The binder covers a stretch of β-sheet and its bordering loops on a surface-adhesin E family protein from an unclassified Sphingopyxis. This surface mixes aromatic and other hydrophobic side chains with polar and charged ones. All structures and binding effects described here are computed, and none has been measured.

Target sequence: MNIIGALSASILLAAAGTASEGWRFVDTGSSNDGIVSAYYVDSYSVVRNGDTVRFRTTTIFNRTTADRDWDRSITTREGSCAAKASAILTNDYYNHGKLLEHNTDPGEVRTHSEGSMMHGAMSMVCGDEAYAGPVVADPVASANAEFAKLGG

Starting design, a 72-residue minibinder: DDDDDDEKRLNIKAEMDTIMDRIEKNPSDDELDEYKEEVKKIHEEHGEILTSKEMQFLGEIIEVLYFKKAKK

Backbone model:
């Protein structure tokens, strides 16, 4: 067994930040206007200190609208695992992979209701619930597959 | 002028807080459609005076409006 091979594998795991993302599907949302969304948490981004958790999420939509010119957000959140409450720290808004806006103004802490998308995401990142599925390499492709299941 | 805009922004923030609280109470599809129209009106009528923080909050509401889970 080659010791050099084991070290090479470790180095590959430490590749650039985007290569180490661990997006996991949470669920989809839909409405009567034909807009559908898919929501993911980055399981590799999770940092926990006591009851405080910091993690990234992404929301992907099937299309833009007249009132929303972006089809994806990537959000950093910080919150309380016991309370299932969080605030947005940053948002990045994209359309077709192009960054439109980076916003760093923190939001207010909000408690997430049981059954909500965000409560489910926090249950997963806090370790109270298993992730719904494996790490996906391309969350946009994953989202499009989910949209096809919904008829959108 | 700056004071007048500050008062308007406080009122708009209170309206956005109310909408967000209502979304968290598991609204019907008809109620969500109403909230979508309210958010659209805020953006159209007041978007030029909103700060970056207020625009971020509006963006959050726009996302959460579509988090009612789809049937599987």

The binder's third helix lies across the sheet. Its first helix approaches target Glu108 and Arg110, and its second faces the loops carrying target Asp33 and Asp67. Every change is made in the binder, and each mutant is compared with the working design, the best one so far.

## Mutant 1

Changing Lys53 to Trp, Glu63 to Leu and Phe67 to Ile is predicted to make binding much weaker. All three sit in the third helix. Originally, Lys53 contacts target Asp105, Glu63 hydrogen-bonds to target Thr59 and Ser73, and Phe67 rests on target Tyr39, Thr59 and Met117. The mutant cannot be placed reliably on the target, and the loss cannot be assigned to one change.

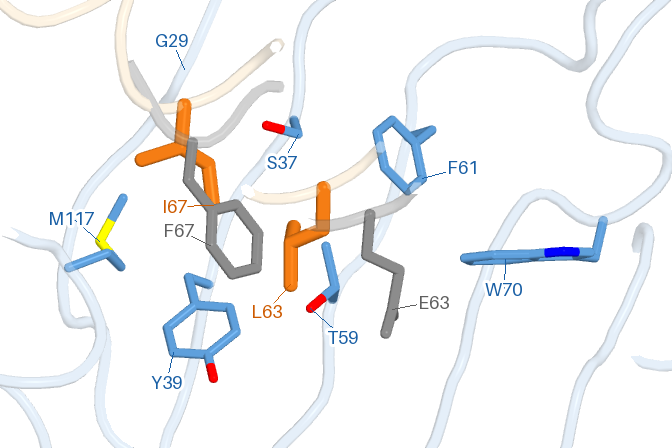
Glu63 to Leu and Phe67 to Ile near target Tyr39, Thr59, Trp70 and Met117, with old side chains in gray, new ones in orange and target residues in blue. These views use one predicted model apiece and draw its polar contacts as dashes; a bond that most other predictions lack is treated as absent in the text.

## Mutant 2

Ile62 to Glu with Ala70 to Leu gives a large predicted loss. In the working design, Ile62 lies against target Arg68, while Ala70, in the binder's tail, forms a backbone hydrogen bond with target Thr28 and touches target Leu150. No dependable complex emerges. Added charge at 62 or added bulk at 70 could be responsible.

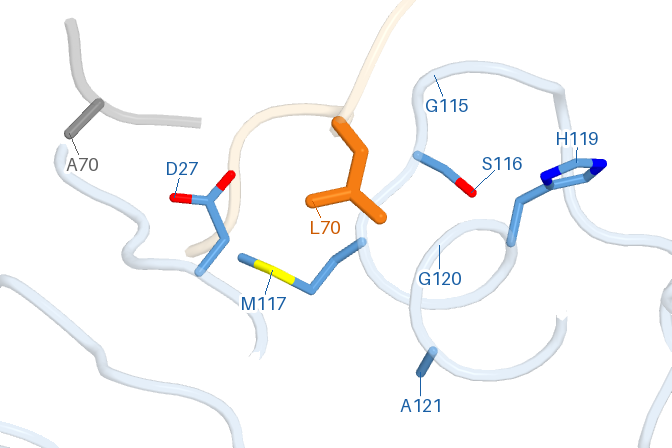
Ala70 to Leu, overlaid on the earlier pose, near target Asp27, Ser116 and Met117.

## Mutant 3

With Tyr66 to Leu, the binder is predicted to bind far more weakly. The tyrosine, late in the third helix, packs against target Ser31, Ile35 and Phe61 and hydrogen-bonds to target Asp33. Leucine has neither the flat ring nor the hydroxyl, which probably explains why the mutant finds no well-defined position.

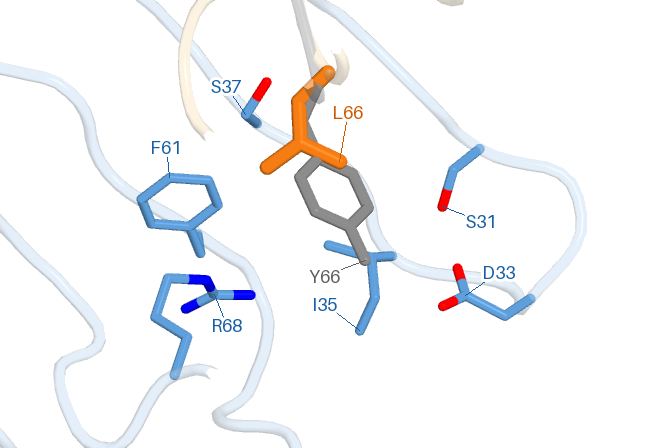
Tyr66 to Leu among target Ser31, Asp33, Ile35 and Phe61.

## Mutant 4

Ala70 to Pro is computed to be unfavorable. The tail's backbone hydrogen bond to target Thr28 disappears, as does its contact with target Leu150, and the proline makes no lasting contact of its own. Proline lacks an amide hydrogen and restricts the backbone, so it may prevent the tail from pairing with the target strand.

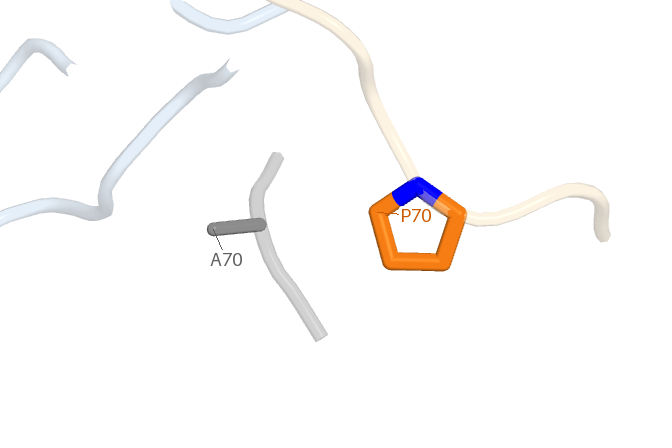
Ala70 to Pro, with the old binder overlaid on the new pose and no target residue near enough to draw.

## Mutant 5

His43 to Lys improves predicted binding. The histidine, in the second helix, has no persistent contact with the target, whereas lysine hydrogen-bonds to the backbone of target Asp67. Its long, positively charged side chain plausibly suits this acidic spot. Binder Ile62 and Glu63 also gain interactions with target Trp70. This mutant becomes the working design.

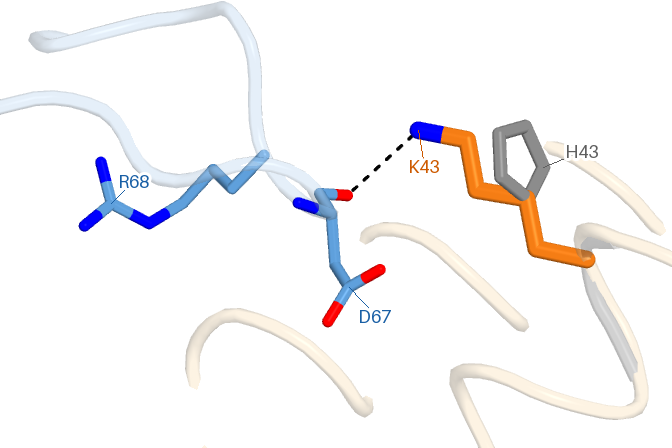
His43 to Lys beside target Asp67 and Arg68.

## Mutant 6

Predicted binding is sharply reduced by Met20 to Asp together with Lys25 to Arg. In the first helix, Asp20 replaces methionine's packing against target Arg110 with a salt bridge, but binder Asp17 and Asp21 lose their own bridges to that arginine. Lys25, in the next loop, only grazes target Ser113, and Arg25 has no stable partner. Another acid may merely compete for Arg110, although the two changes are not tested separately.

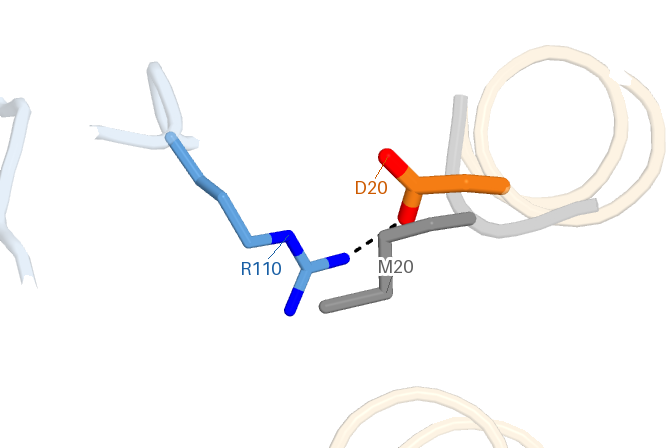
Met20 to Asp beside target Arg110.

## Mutant 7

The combination of Gly59 to Leu, Glu60 to Thr and Tyr66 to Leu is computed to be strongly unfavorable. In the working design, Gly59 brushes target Trp70 and Tyr93, and Glu60 forms a salt bridge with target Arg77. The mutant's placement is uncertain. Since Leu66 alone causes a large predicted loss, this result says little about the other two changes.

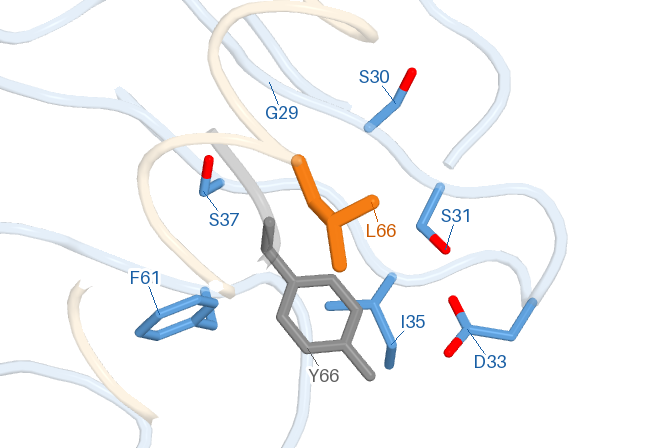
Tyr66 to Leu, overlaid on the earlier pose, near target Ser31, Asp33, Ile35 and Phe61.

## Mutant 8

Asp21 to Trp makes predicted binding weaker. The aspartate's salt bridge from the first helix to target Arg110 is removed, and tryptophan finds no regular contact in return. Binder Asp17 loses its bridge to the same arginine, suggesting that the bulky, neutral ring disturbs the local charge pairing.

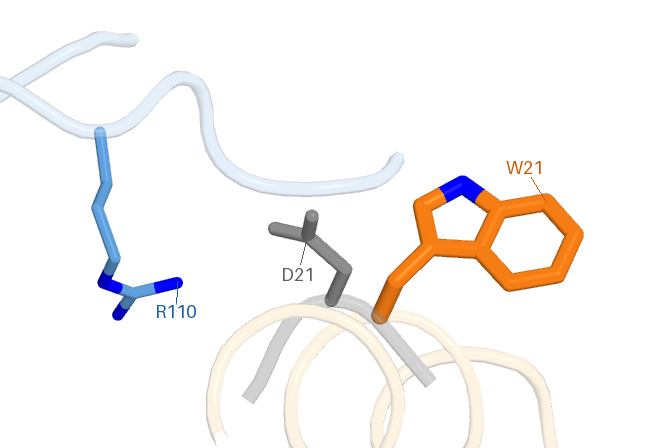
Asp21 to Trp beside target Arg110.

## Mutant 9

A predicted loss follows from Glu63 to Ile. Glutamate hydrogen-bonds to target Thr59, Trp70 and Ser73, while isoleucine can only pack, here against Thr59 and Trp70. The binder also loses the bridge from Asp21 to target Arg110 and the backbone bond from Lys68 to target Ser30. In this background, the hydrophobic contact apparently does not repay those losses.

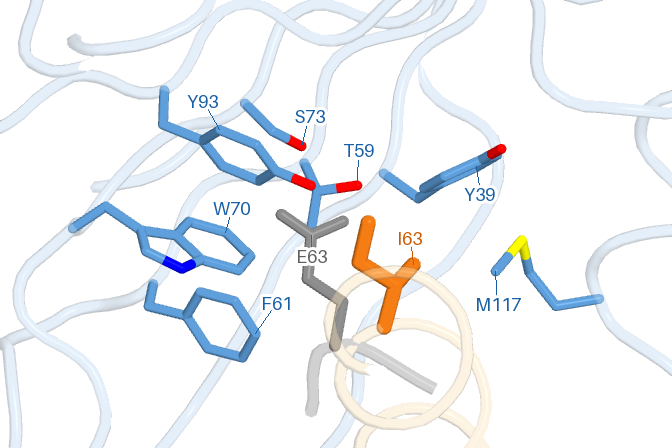
Glu63 to Ile among target Thr59, Phe61, Trp70 and Ser73.

## Mutant 10

When Lys43 is changed to Leu, predicted binding is much weaker. Leucine's side chain cannot supply the hydrogen bond to the backbone of target Asp67, and the complex is no longer modelled with confidence. Histidine also lacks that bond yet supports a complex, so the hydrophobic replacement may carry a further cost that the contacts do not reveal.

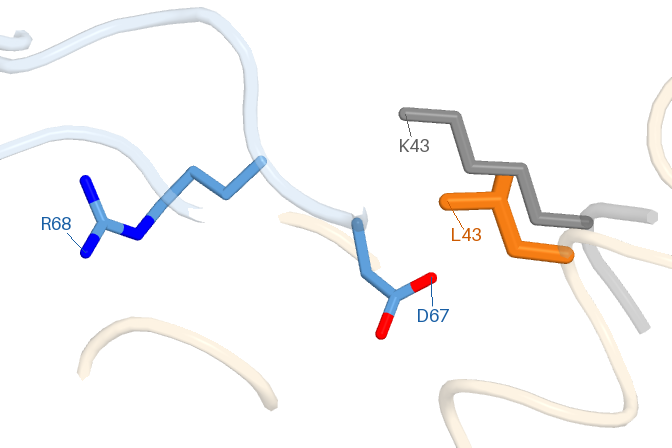
Lys43 to Leu beside target Asp67 and Arg68.

## Mutant 11

Asp29 to Glu, Phe57 to Met and Glu60 to Asp together produce a large predicted loss. Beforehand, Asp29 in the second helix just reaches target Asn32, Phe57 leans on target Arg110, and Glu60 pairs with target Arg77 while packing against target Ile88. No reliable arrangement is found. The shorter acid at 60 may fall short of its partner, but either other change could contribute.

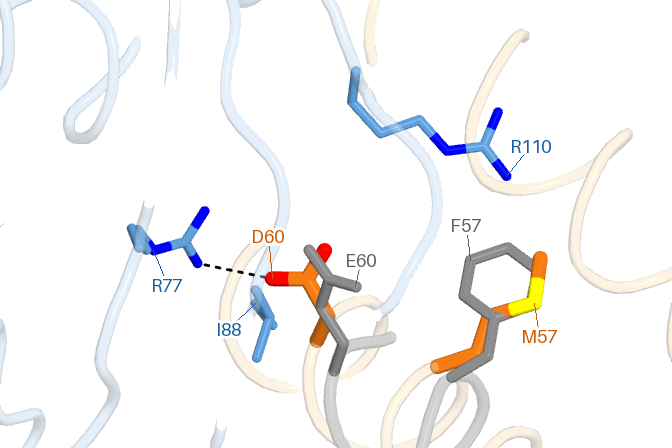
Glu60 to Asp and Phe57 to Met near target Arg77, Ile88 and Arg110.

## Mutant 12

The mutant carrying Lys13 to Tyr, Glu60 to Arg and Glu63 to Tyr is predicted to bind far more weakly. The changes remove the charges that pair Lys13 with target Glu108 and Glu60 with target Arg77, and put a large ring where Glu63 meets target Thr59 and Trp70. The binding mode is unresolved. Repulsion between binder Arg60 and the target's arginines is one possible cause.

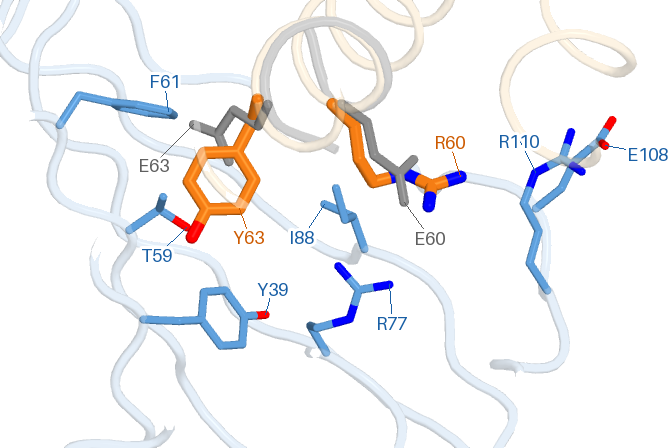
Glu63 to Tyr and Glu60 to Arg, overlaid on the earlier pose, near target Thr59, Phe61, Arg77 and Arg110.

## Mutant 13

Ser52 to Thr with Tyr66 to Trp greatly reduces predicted binding. Ser52, early in the third helix, hydrogen-bonds to target Asp105 in the working design, and Tyr66 to target Asp33. The mutant has no trustworthy pose. Tryptophan is aromatic but larger and lacks the hydroxyl, so it may fit poorly, though a role for Thr52 cannot be excluded.

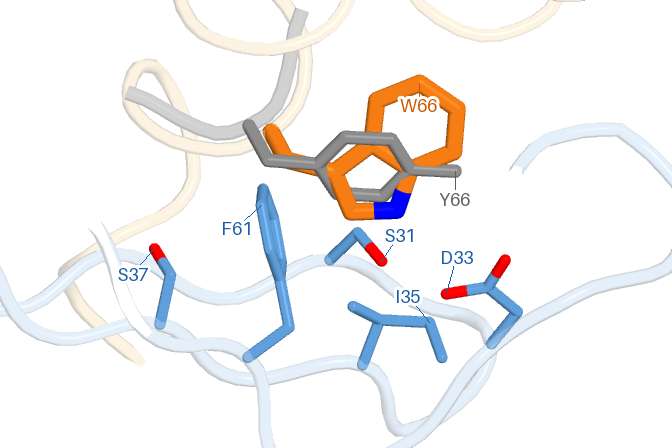
Tyr66 to Trp among target Ser31, Asp33, Ile35 and Phe61.

## Mutant 14

Ile12 to Val, Phe57 to Tyr and Gly59 to Ser give a predicted gain. Neither residue at 12, in the first helix, keeps contact with the target, and Tyr57 touches target Arg110 more lightly than phenylalanine does. Ser59 packs against target Trp70 and Tyr93, which glycine only skims. Filling that small gap is a plausible benefit, but no mutant isolates it. All three changes enter the working design.

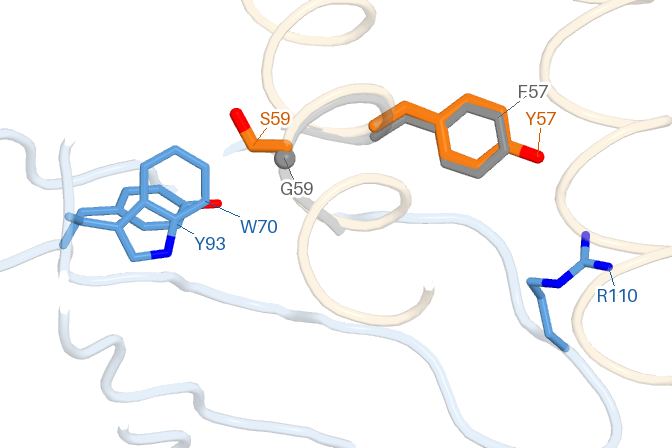
Gly59 to Ser and Phe57 to Tyr near target Trp70, Tyr93 and Arg110.

## Mutant 15

Leu58 to Phe with Tyr66 to Arg is computed to be highly unfavorable. Leu58, in the third helix, makes no sustained target contact, whereas Tyr66 nestles among target Ser31, Asp33, Ile35 and Phe61. The mutant does not settle into a clear position. Losing the tyrosine is the likelier cause, though Phe58 might disturb the binder's own packing.

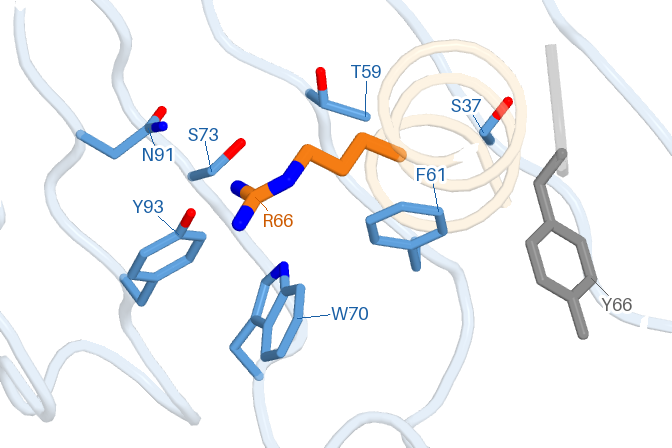
Tyr66 to Arg, overlaid on the earlier pose, near target Ser37, Thr59, Phe61 and Trp70.

## Mutant 16

Tyr66 to Arg alone also leaves predicted binding far weaker. Again no convincing complex forms, so the loss does not require Phe58. Arginine could in principle pair with target Asp33, but its flexible, charged side chain seems a poor substitute for a ring against target Ile35 and Phe61.

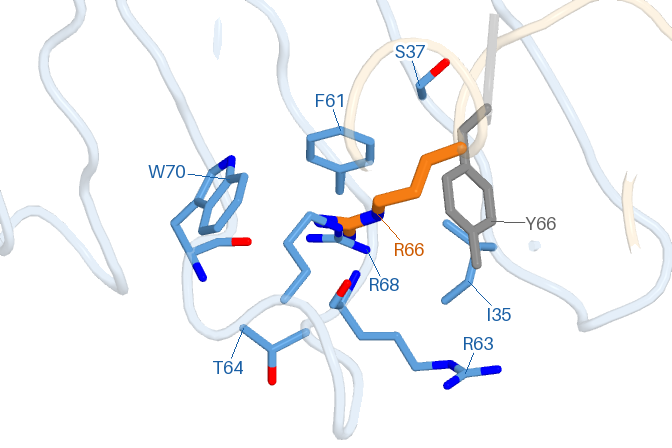
Tyr66 to Arg, overlaid on the earlier pose, near target Ile35, Phe61, Arg68 and Trp70.

## Mutant 17

With Asp29 to Gln and Glu63 to Ile, the binder is predicted to bind more tightly. Gln29 keeps the contact with target Asn32, and binder Asp33 gains a hydrogen bond to that asparagine. Ile63 gives up glutamate's hydrogen bonds to target Trp70 and Ser73 and packs against target Thr59, Phe61 and Trp70. The same isoleucine is unfavorable in mutant 9, so the gain may come from Gln29, from the background inherited from mutant 14, or from their interplay with Ile63. Both changes are kept.

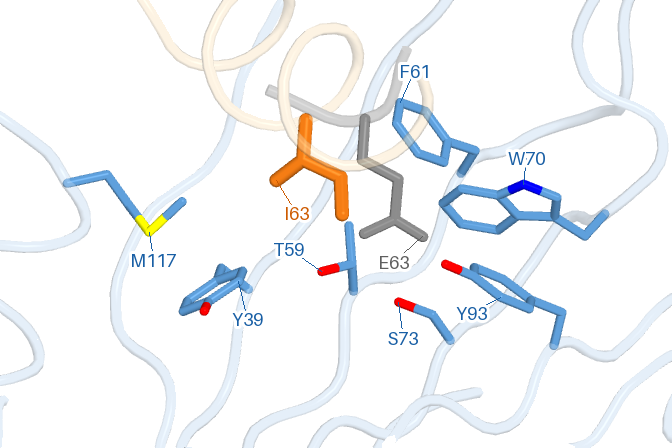
Glu63 to Ile among target Tyr39, Thr59, Phe61 and Trp70.

## What the predictions favor

Mutant 17 is the best design overall, with a confidently modelled interface and much stronger predicted binding than the start. It carries Ile12 to Val, Asp29 to Gln, His43 to Lys, Phe57 to Tyr, Gly59 to Ser and Glu63 to Ile.

Final sequence: DDDDDDEKRLNVKAEMDTIMDRIEKNPSQDELDEYKEEVKKIKEEHGEILTSKEMQYLSEIIIVLYFKKAKK

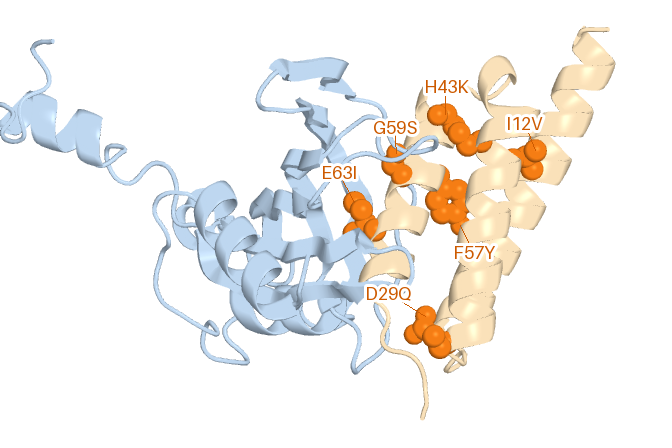
The final complex, with the target in pale blue, the binder in pale orange and side chains that differ from the start as orange spheres.

The predictions favor an interface centered on the binder's third helix. Tyrosine at 66 is the clearest preference, combining ring packing on target Ile35 and Phe61 with a hydrogen bond to target Asp33. Beside it, Phe67 covers target Tyr39, Thr59 and Met117. Position 63 takes glutamate or isoleucine depending on the surrounding sequence, and a small serine at 59 fits against target Tyr93. Glu60 pairs with target Arg77 and Arg110, although it and Phe67 are only ever changed alongside other residues.

Around this core, the predictions favor lysine at 43 facing target Asp67. The best design also retains Lys13 against target Glu108, Met20 against target Arg110 and Lys69 against target Asp27. The changes to avoid on single-change evidence are leucine or arginine at 66, leucine at 43, tryptophan at 21 and proline at 70. Replacing Glu60, placing tryptophan at 66 or adding an acid at 20 is also disfavored, though only as part of combined changes.